# An antibody Fv against the Z-binding domain of an RNA deaminase

## The starting design and how it sat

We begin with an antibody Fv whose loops lay across the helices and adjoining loops of its target, the Z-binding domain of rat double-stranded RNA-specific adenosine deaminase. Every structure and binding effect I describe was computed; none was measured.

The target: LSISQNPEQKVLNRLEELGEGKATTAYALARELRTPKKDINRILYSLERKGKLHRGVGKPPLWSLVP

The starting design: VH: EVQLVESGGGLVQPGGSLRLSCAASGFTFSDYNMNWVRQAPGKGLEWVGEILNKARSLTTHYAESVKGRFTISRDDSKNSLYLQMNSLKTEDTAVYYCARELLKIGGVYKDPSTGGPWGQGTTVTVSS VL: DIVMTQTPLSLSVTPGQPASISCKSSQSLSSGPDPVELNWVLQKPGQSPQRLIYEVSKRFSGVPDRFSGSGSGTDFTLKISRVEAEDVGVYYCMQQDPQITFGQGTKLEIK

Binder residues carry H: or L: for the heavy or light chain, and target residues have no prefix. Numbering runs sequentially along each chain.

On the heavy side, H:Glu50 and H:Glu101 formed salt bridges with Arg31, H:Arg56 paired with Glu32, and H:Lys104 rested on Tyr27. On the light side, L:Pro98 lay against Arg34, Thr35 and Pro36, while CDR-L1 reached Lys37 and Asn41. Each step changed the best design so far, which I will call the parent.

## Around Arg31, Glu32 and Lys38

The first step put glutamate in place of H:Asn33 and asparagine in place of H:Thr114. The predicted interaction between the target and this variant was essentially unaffected. In CDR-H1, the asparagine had only grazed Arg31, and the glutamate formed a salt bridge with it. But H:Glu101 lost its own bridge to Arg31 and its hydrogen bond to Tyr27, so perhaps one acid merely displaced another. Position H:114, in CDR-H3, made no lasting contact either way. The parent stayed.

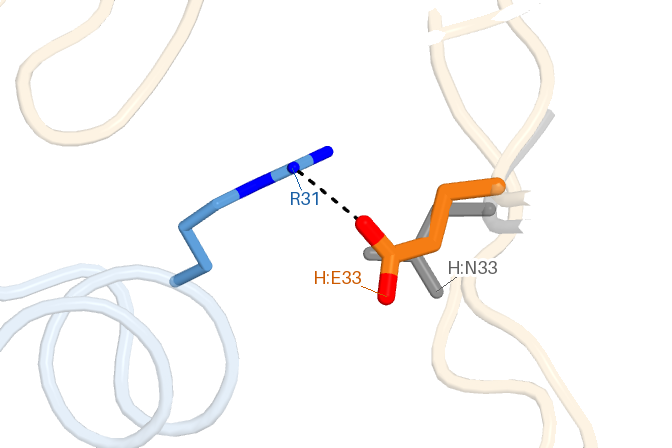
Glutamate (orange) in place of H:Asn33 (gray), with the target's Arg31 in blue. Throughout, dashed lines are the polar contacts of just the one model drawn; the discussion ignores those that don't recur across predictions.

Next came proline in place of H:Asp111 and aspartate in place of L:Ser30. Per the model, the pair probably left recognition of the target intact. Position H:111, in CDR-H3, stayed out of contact, and L:30, in CDR-L1, still only brushed Lys38, forming no salt bridge despite its new charge. The pose shifted, with H:Lys54 reaching Glu32 as H:Arg56 lost its bridge there. Neither change was kept.

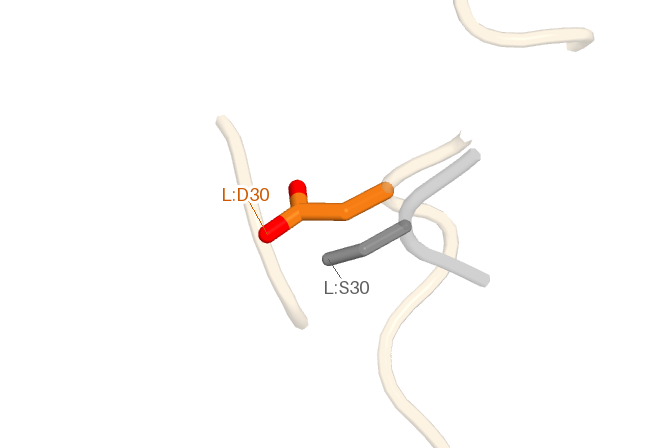
Aspartate in place of L:Ser30, with no target residue near enough to draw.

Then we had asparagine in place of H:Arg56 and glutamate in place of L:Gln96. Should these be adopted, the prediction ran, the target would be held more weakly. The short asparagine in CDR-H2 gave up the arginine's packing and salt bridge with Glu32, and the glutamate in CDR-L3 hardly met Arg31. An ion pair lost without replacement may explain it, though either change could be responsible. Both were dropped.

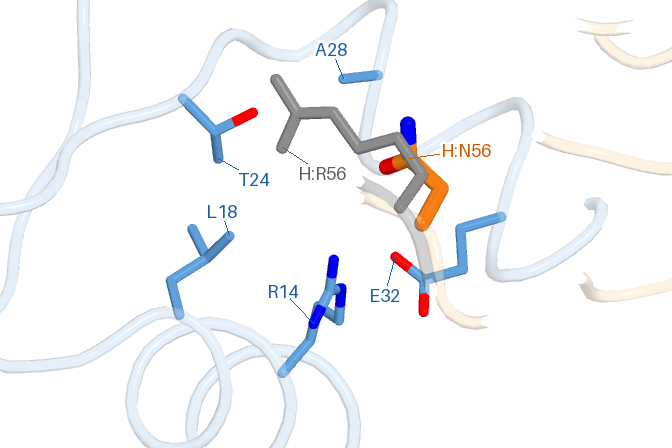
Asparagine in place of H:Arg56, with Arg14, Leu18, Thr24, Ala28 and Glu32.

Step four put tryptophan in place of H:Asn33, again with aspartate in place of L:Ser30. In the model, this rendered the binder far more potent at binding the target. Where asparagine had scarcely reached Arg31, the indole lay against Tyr27, Ala28 and Arg31. A broad aromatic ring suits such a patch of ring, methyl group and long arginine side chain. In the framework, H:Trp47 met Arg34 and H:His61 hydrogen-bonded to the Arg31 backbone. The aspartate still only skimmed Lys38, so I suspect the tryptophan, although it was not tried alone. This variant became the parent.

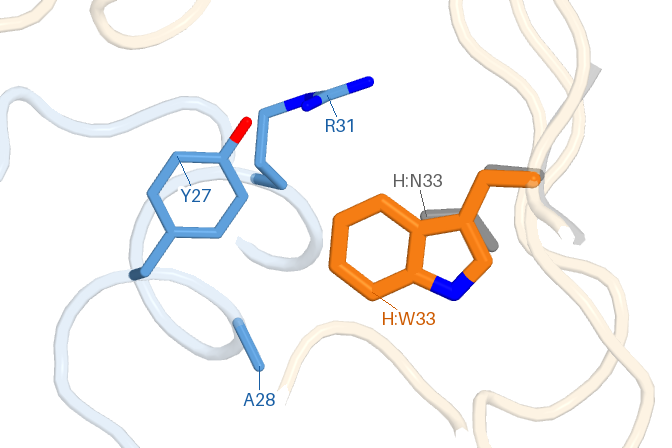
Tryptophan in place of H:Asn33, with Tyr27, Ala28 and Arg31.

## CDR-H2 and CDR-L3

Now consider serine in place of H:Arg56, with asparagine in place of L:Gln96. Computed for this pair: practically unaltered binding to the target. The arginine had bridged to Glu32 and hydrogen-bonded to Thr24, but it also sat near the positive Arg14. Serine held Glu32 through packing and a hydrogen bond, without that repulsion, which may have been an even trade. The shorter side chain at L:96 drew back from Arg31 as H:Leu52 settled against it. The parent stayed.

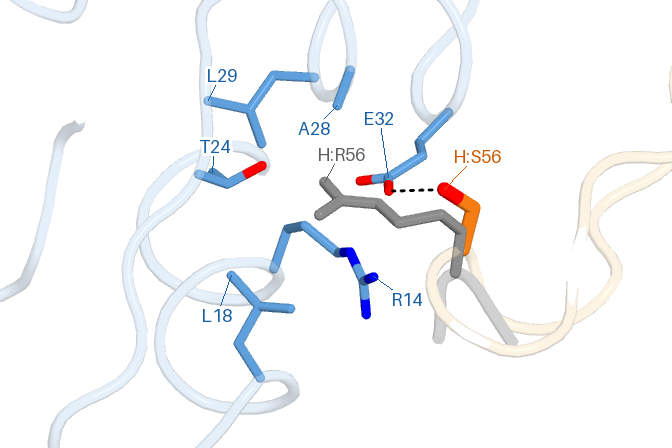
Serine in place of H:Arg56, with target residues including Arg14, Thr24 and Glu32.

Serine in place of H:Arg56 then returned, with serine in place of L:Pro98. Once these changes were made, the binder was expected to grip the target slightly more tightly than the parent did. H:Ser56 again hydrogen-bonded to Glu32. L:Ser98 kept the proline's seat on Arg34, Thr35 and Pro36 but lost its backbone hydrogen bond to Arg31. Nearby, L:Gln96 turned from Arg31 to bond with Tyr27, and L:Ile100 met Arg31, while the framework contacts gained in step four lapsed. Removing the proline may have let CDR-L3 settle differently, but neither change was isolated. Both went forward.

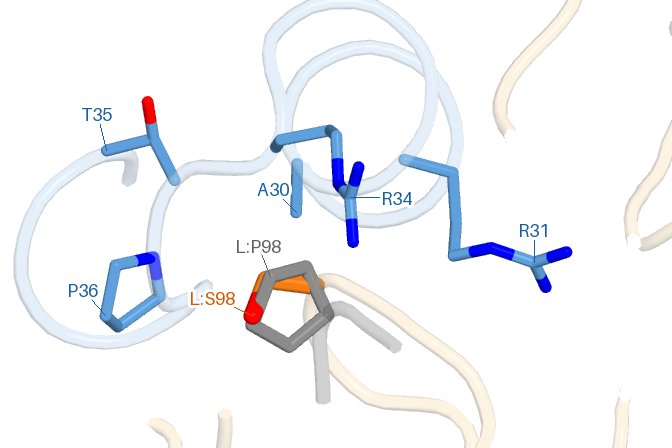
Serine in place of L:Pro98, with Ala30, Arg31, Arg34, Thr35 and Pro36.

Step seven combined glutamate in place of H:Ser113 with asparagine in place of L:Gln96. The modelled interaction with the target was about the same. The asparagine preserved the hydrogen bond to Tyr27 and added one from its backbone to Arg31, while L:Ser98 slipped off Pro36. Position H:113, in CDR-H3, had no stable contact before or after. Either amide seemed acceptable at L:96, and the parent was retained.

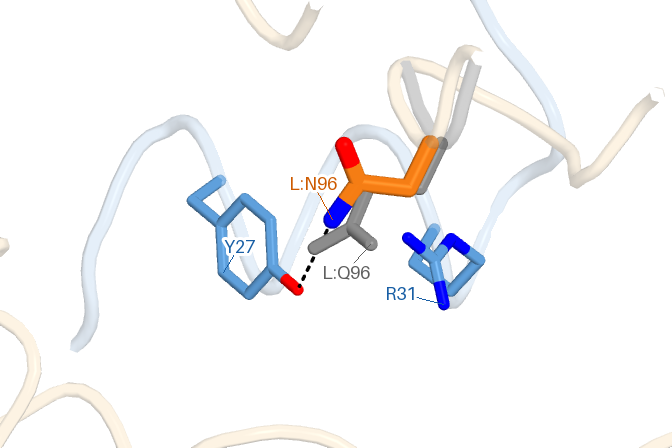
Asparagine in place of L:Gln96, with Tyr27 and Arg31.

## The surface around Tyr27 and Leu62

The next step paired asparagine in place of H:Gly106 with glutamate in place of H:Ser113. Per the model, these probably left recognition of the target as it was. The CDR-H3 glycine had hovered at the edge of Thr25, Pro60 and Leu62, and asparagine supplied a side chain that rested on Leu62. H:Glu113 again found no partner. The added contact apparently counted for little here, and neither change was kept.

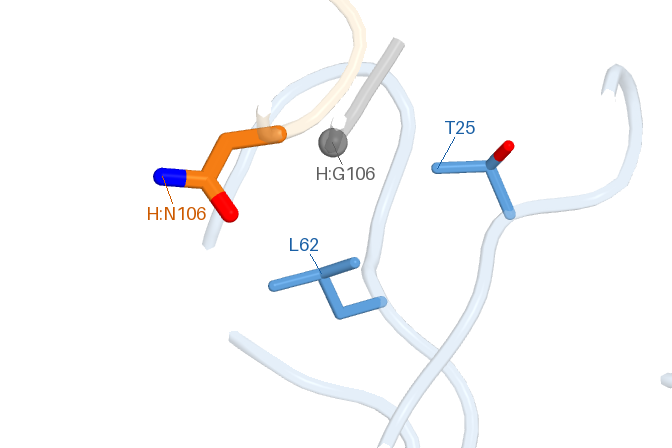
Asparagine in place of H:Gly106, with Thr25 and Leu62.

What about glutamate in place of H:Trp33, with leucine in place of H:Lys104? Were these adopted, the target was predicted to be held far more weakly. Both original residues had leaned on Tyr27, with the tryptophan also covering Ala28 and Arg31. The variant could not be placed reliably on the target, so I have no new contacts to explain the result; losing the indole's broad surface is one plausible cause. The parent stayed.

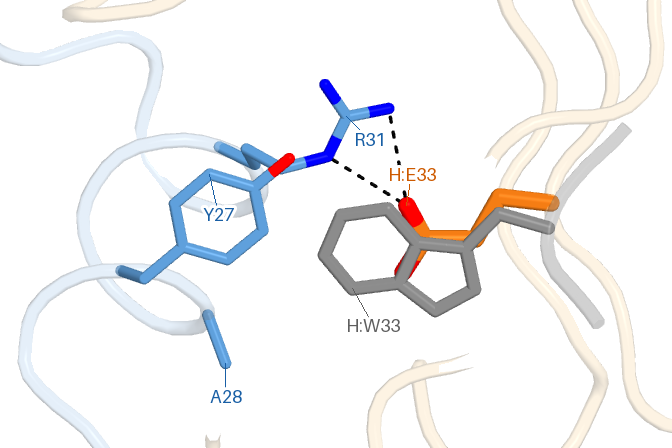
Glutamate in place of H:Trp33, with Tyr27, Ala28 and Arg31.

Step ten put tryptophan in place of H:Lys104 and valine in place of H:Gly106. By prediction, this rendered the binder slightly less potent at binding the target. The tryptophan removed a positive charge near Lys37 and spread over Thr25, Tyr27 and Ala28. The valine reached Leu18, and H:Tyr109 engaged Thr25 and Leu62. Against that, H:His61 lost a hydrogen bond to the Glu32 backbone and L:Ser98 left Pro36. The contacts do not readily explain the decline, and the changes were dropped.

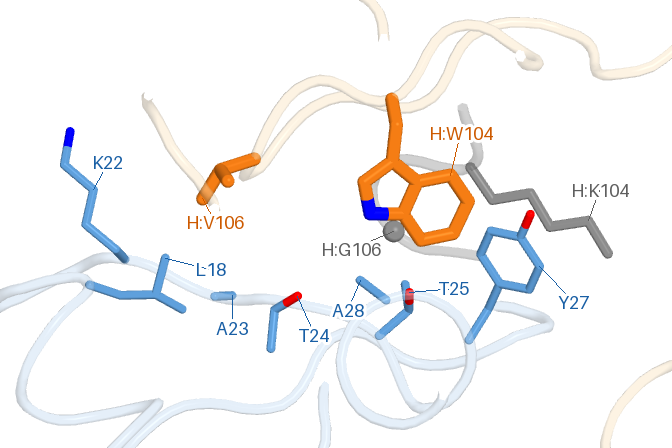
Tryptophan in place of H:Lys104 and valine in place of H:Gly106, with the old binder laid onto the new pose and target residues including Leu18, Thr25, Tyr27 and Ala28.

Then came serine in place of H:Asn53, asparagine in place of H:Gly106 and asparagine in place of L:Gln96. Computed for the trio: tighter binding to the target. H:Asn106 again rested on Leu62, while L:Asn96 gave up the hydrogen bond to Tyr27. Position H:53 made no lasting contact in either form, yet its CDR-H2 neighbour H:Ser57 gained a hydrogen bond to Arg14. Meanwhile L:Asp1 formed a salt bridge with Arg34, and H:Trp47 returned to that arginine. Each asparagine had appeared in neutral steps, so the serine may have adjusted its loop, or the combination may have mattered. All three entered the parent.

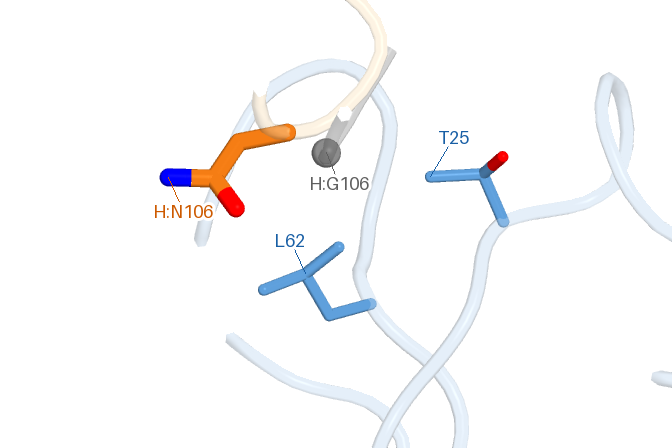
Asparagine in place of H:Gly106, shown with Thr25 and Leu62.

## CDR-H1 and the surrounding loops

Step twelve put asparagine in place of H:Trp33, asparagine in place of H:Ser53 and glutamine in place of L:Asn96. Once these starting residues were restored, the binder was expected to grip the target more loosely than the parent did. H:Asn33 only grazed Arg31 and no longer covered Tyr27 or Ala28, and H:Asn53 stayed out of contact. L:Gln96 recovered its hydrogen bond to Tyr27, which apparently could not make up for the lost packing. The parent stayed.

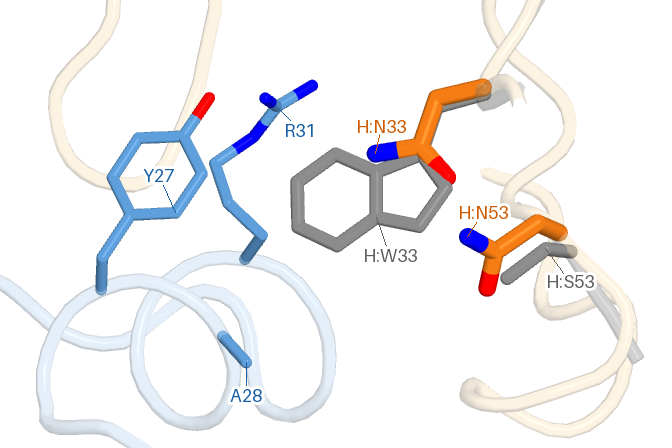
Asparagine in place of both H:Trp33 and H:Ser53, with Tyr27, Ala28 and Arg31.

Next we had valine in place of H:Trp33 and valine in place of L:Ser98. The predicted interaction between the target and this variant suffered greatly. L:Val98 kept the contacts from Arg34 to Pro36 and regained the backbone hydrogen bond to Arg31. H:Val33, however, hardly reached Arg31, and the hydrogen bonds from H:Ser57 to Arg14 and from H:His61 to the Glu32 backbone disappeared. My inference is that a hydrophobic side chain at H:33 also needed reach. Neither change was kept.

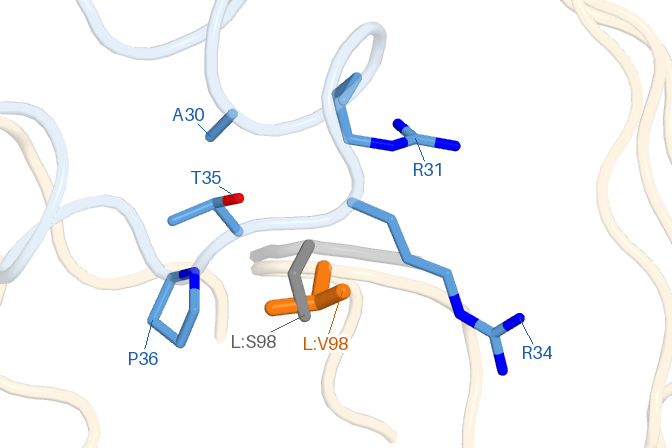
Valine in place of L:Ser98, with Ala30, Arg31, Arg34, Thr35 and Pro36.

Step fourteen brought threonine in place of H:Trp33, tyrosine in place of H:Leu58 and aspartate in place of H:Asn106. Per the model, these probably impaired recognition of the target severely. The changes removed the indole, enlarged a CDR-H2 residue that had no stable contact, and put a charge where asparagine had met the nonpolar Leu62. No trustworthy pose emerged, so contacts cannot tell us which mattered. All were dropped.

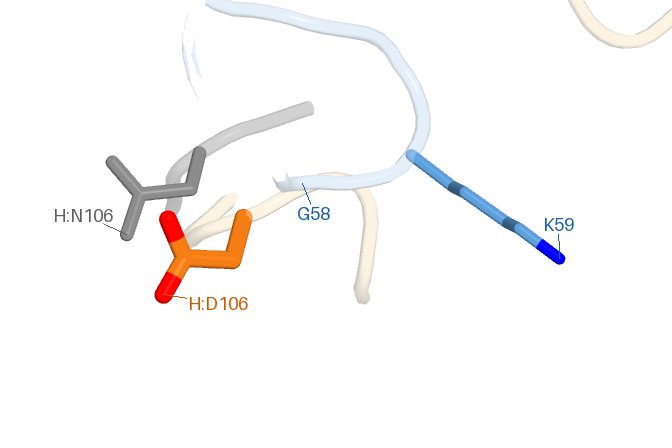
Aspartate in place of H:Asn106, with Gly58 and Lys59 drawn and the old binder laid onto the new pose.

## The interface as a whole

The best design was the one from step eleven, with a confidently modelled interface and far better predicted binding than the start. It carried H:Trp33, H:Ser53, H:Ser56, H:Asn106, L:Asp30, L:Asn96 and L:Ser98.

Its sequence: VH: EVQLVESGGGLVQPGGSLRLSCAASGFTFSDYWMNWVRQAPGKGLEWVGEILSKASSLTTHYAESVKGRFTISRDDSKNSLYLQMNSLKTEDTAVYYCARELLKINGVYKDPSTGGPWGQGTTVTVSS VL: DIVMTQTPLSLSVTPGQPASISCKSSQSLDSGPDPVELNWVLQKPGQSPQRLIYEVSKRFSGVPDRFSGSGSGTDFTLKISRVEAEDVGVYYCMQNDSQITFGQGTKLEIK

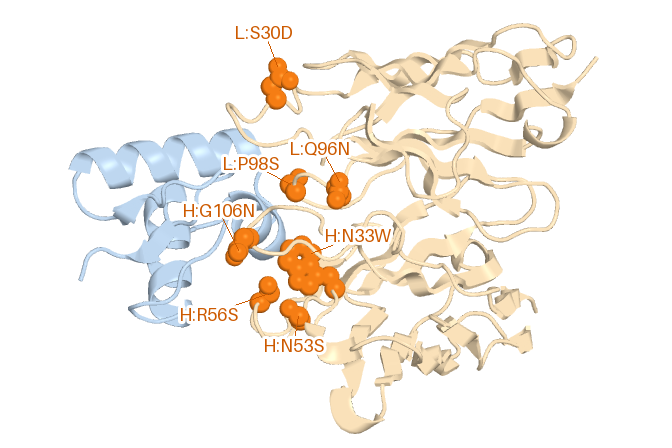
The final complex, with the target pale blue, the binder pale orange and the side chains that differ from the start as orange spheres.

So what did this target want? Above all, the predictions favored a large aromatic side chain at H:33, lying across Tyr27, Ala28 and Arg31. Around it, the favored design answered the target's positive charges with acids: H:Glu50 and H:Glu101 at Arg31, L:Glu37 at Lys37, and L:Asp1 at Arg34. More tentatively, the predictions favored a small hydrogen-bonding residue at H:56 for Glu32, a compact one at L:98 against Arg34 to Pro36, and neutral amides at L:96 and at H:106 beside Leu62.

They gave no encouragement to added bulk at H:104 and H:106 together, or to loosening the hold on Glu32 while placing an acid at L:96. Most of all, they argued against shrinking H:33. Every variant that exchanged the tryptophan for glutamate, asparagine, valine or threonine, always alongside other changes, was predicted to bind more weakly.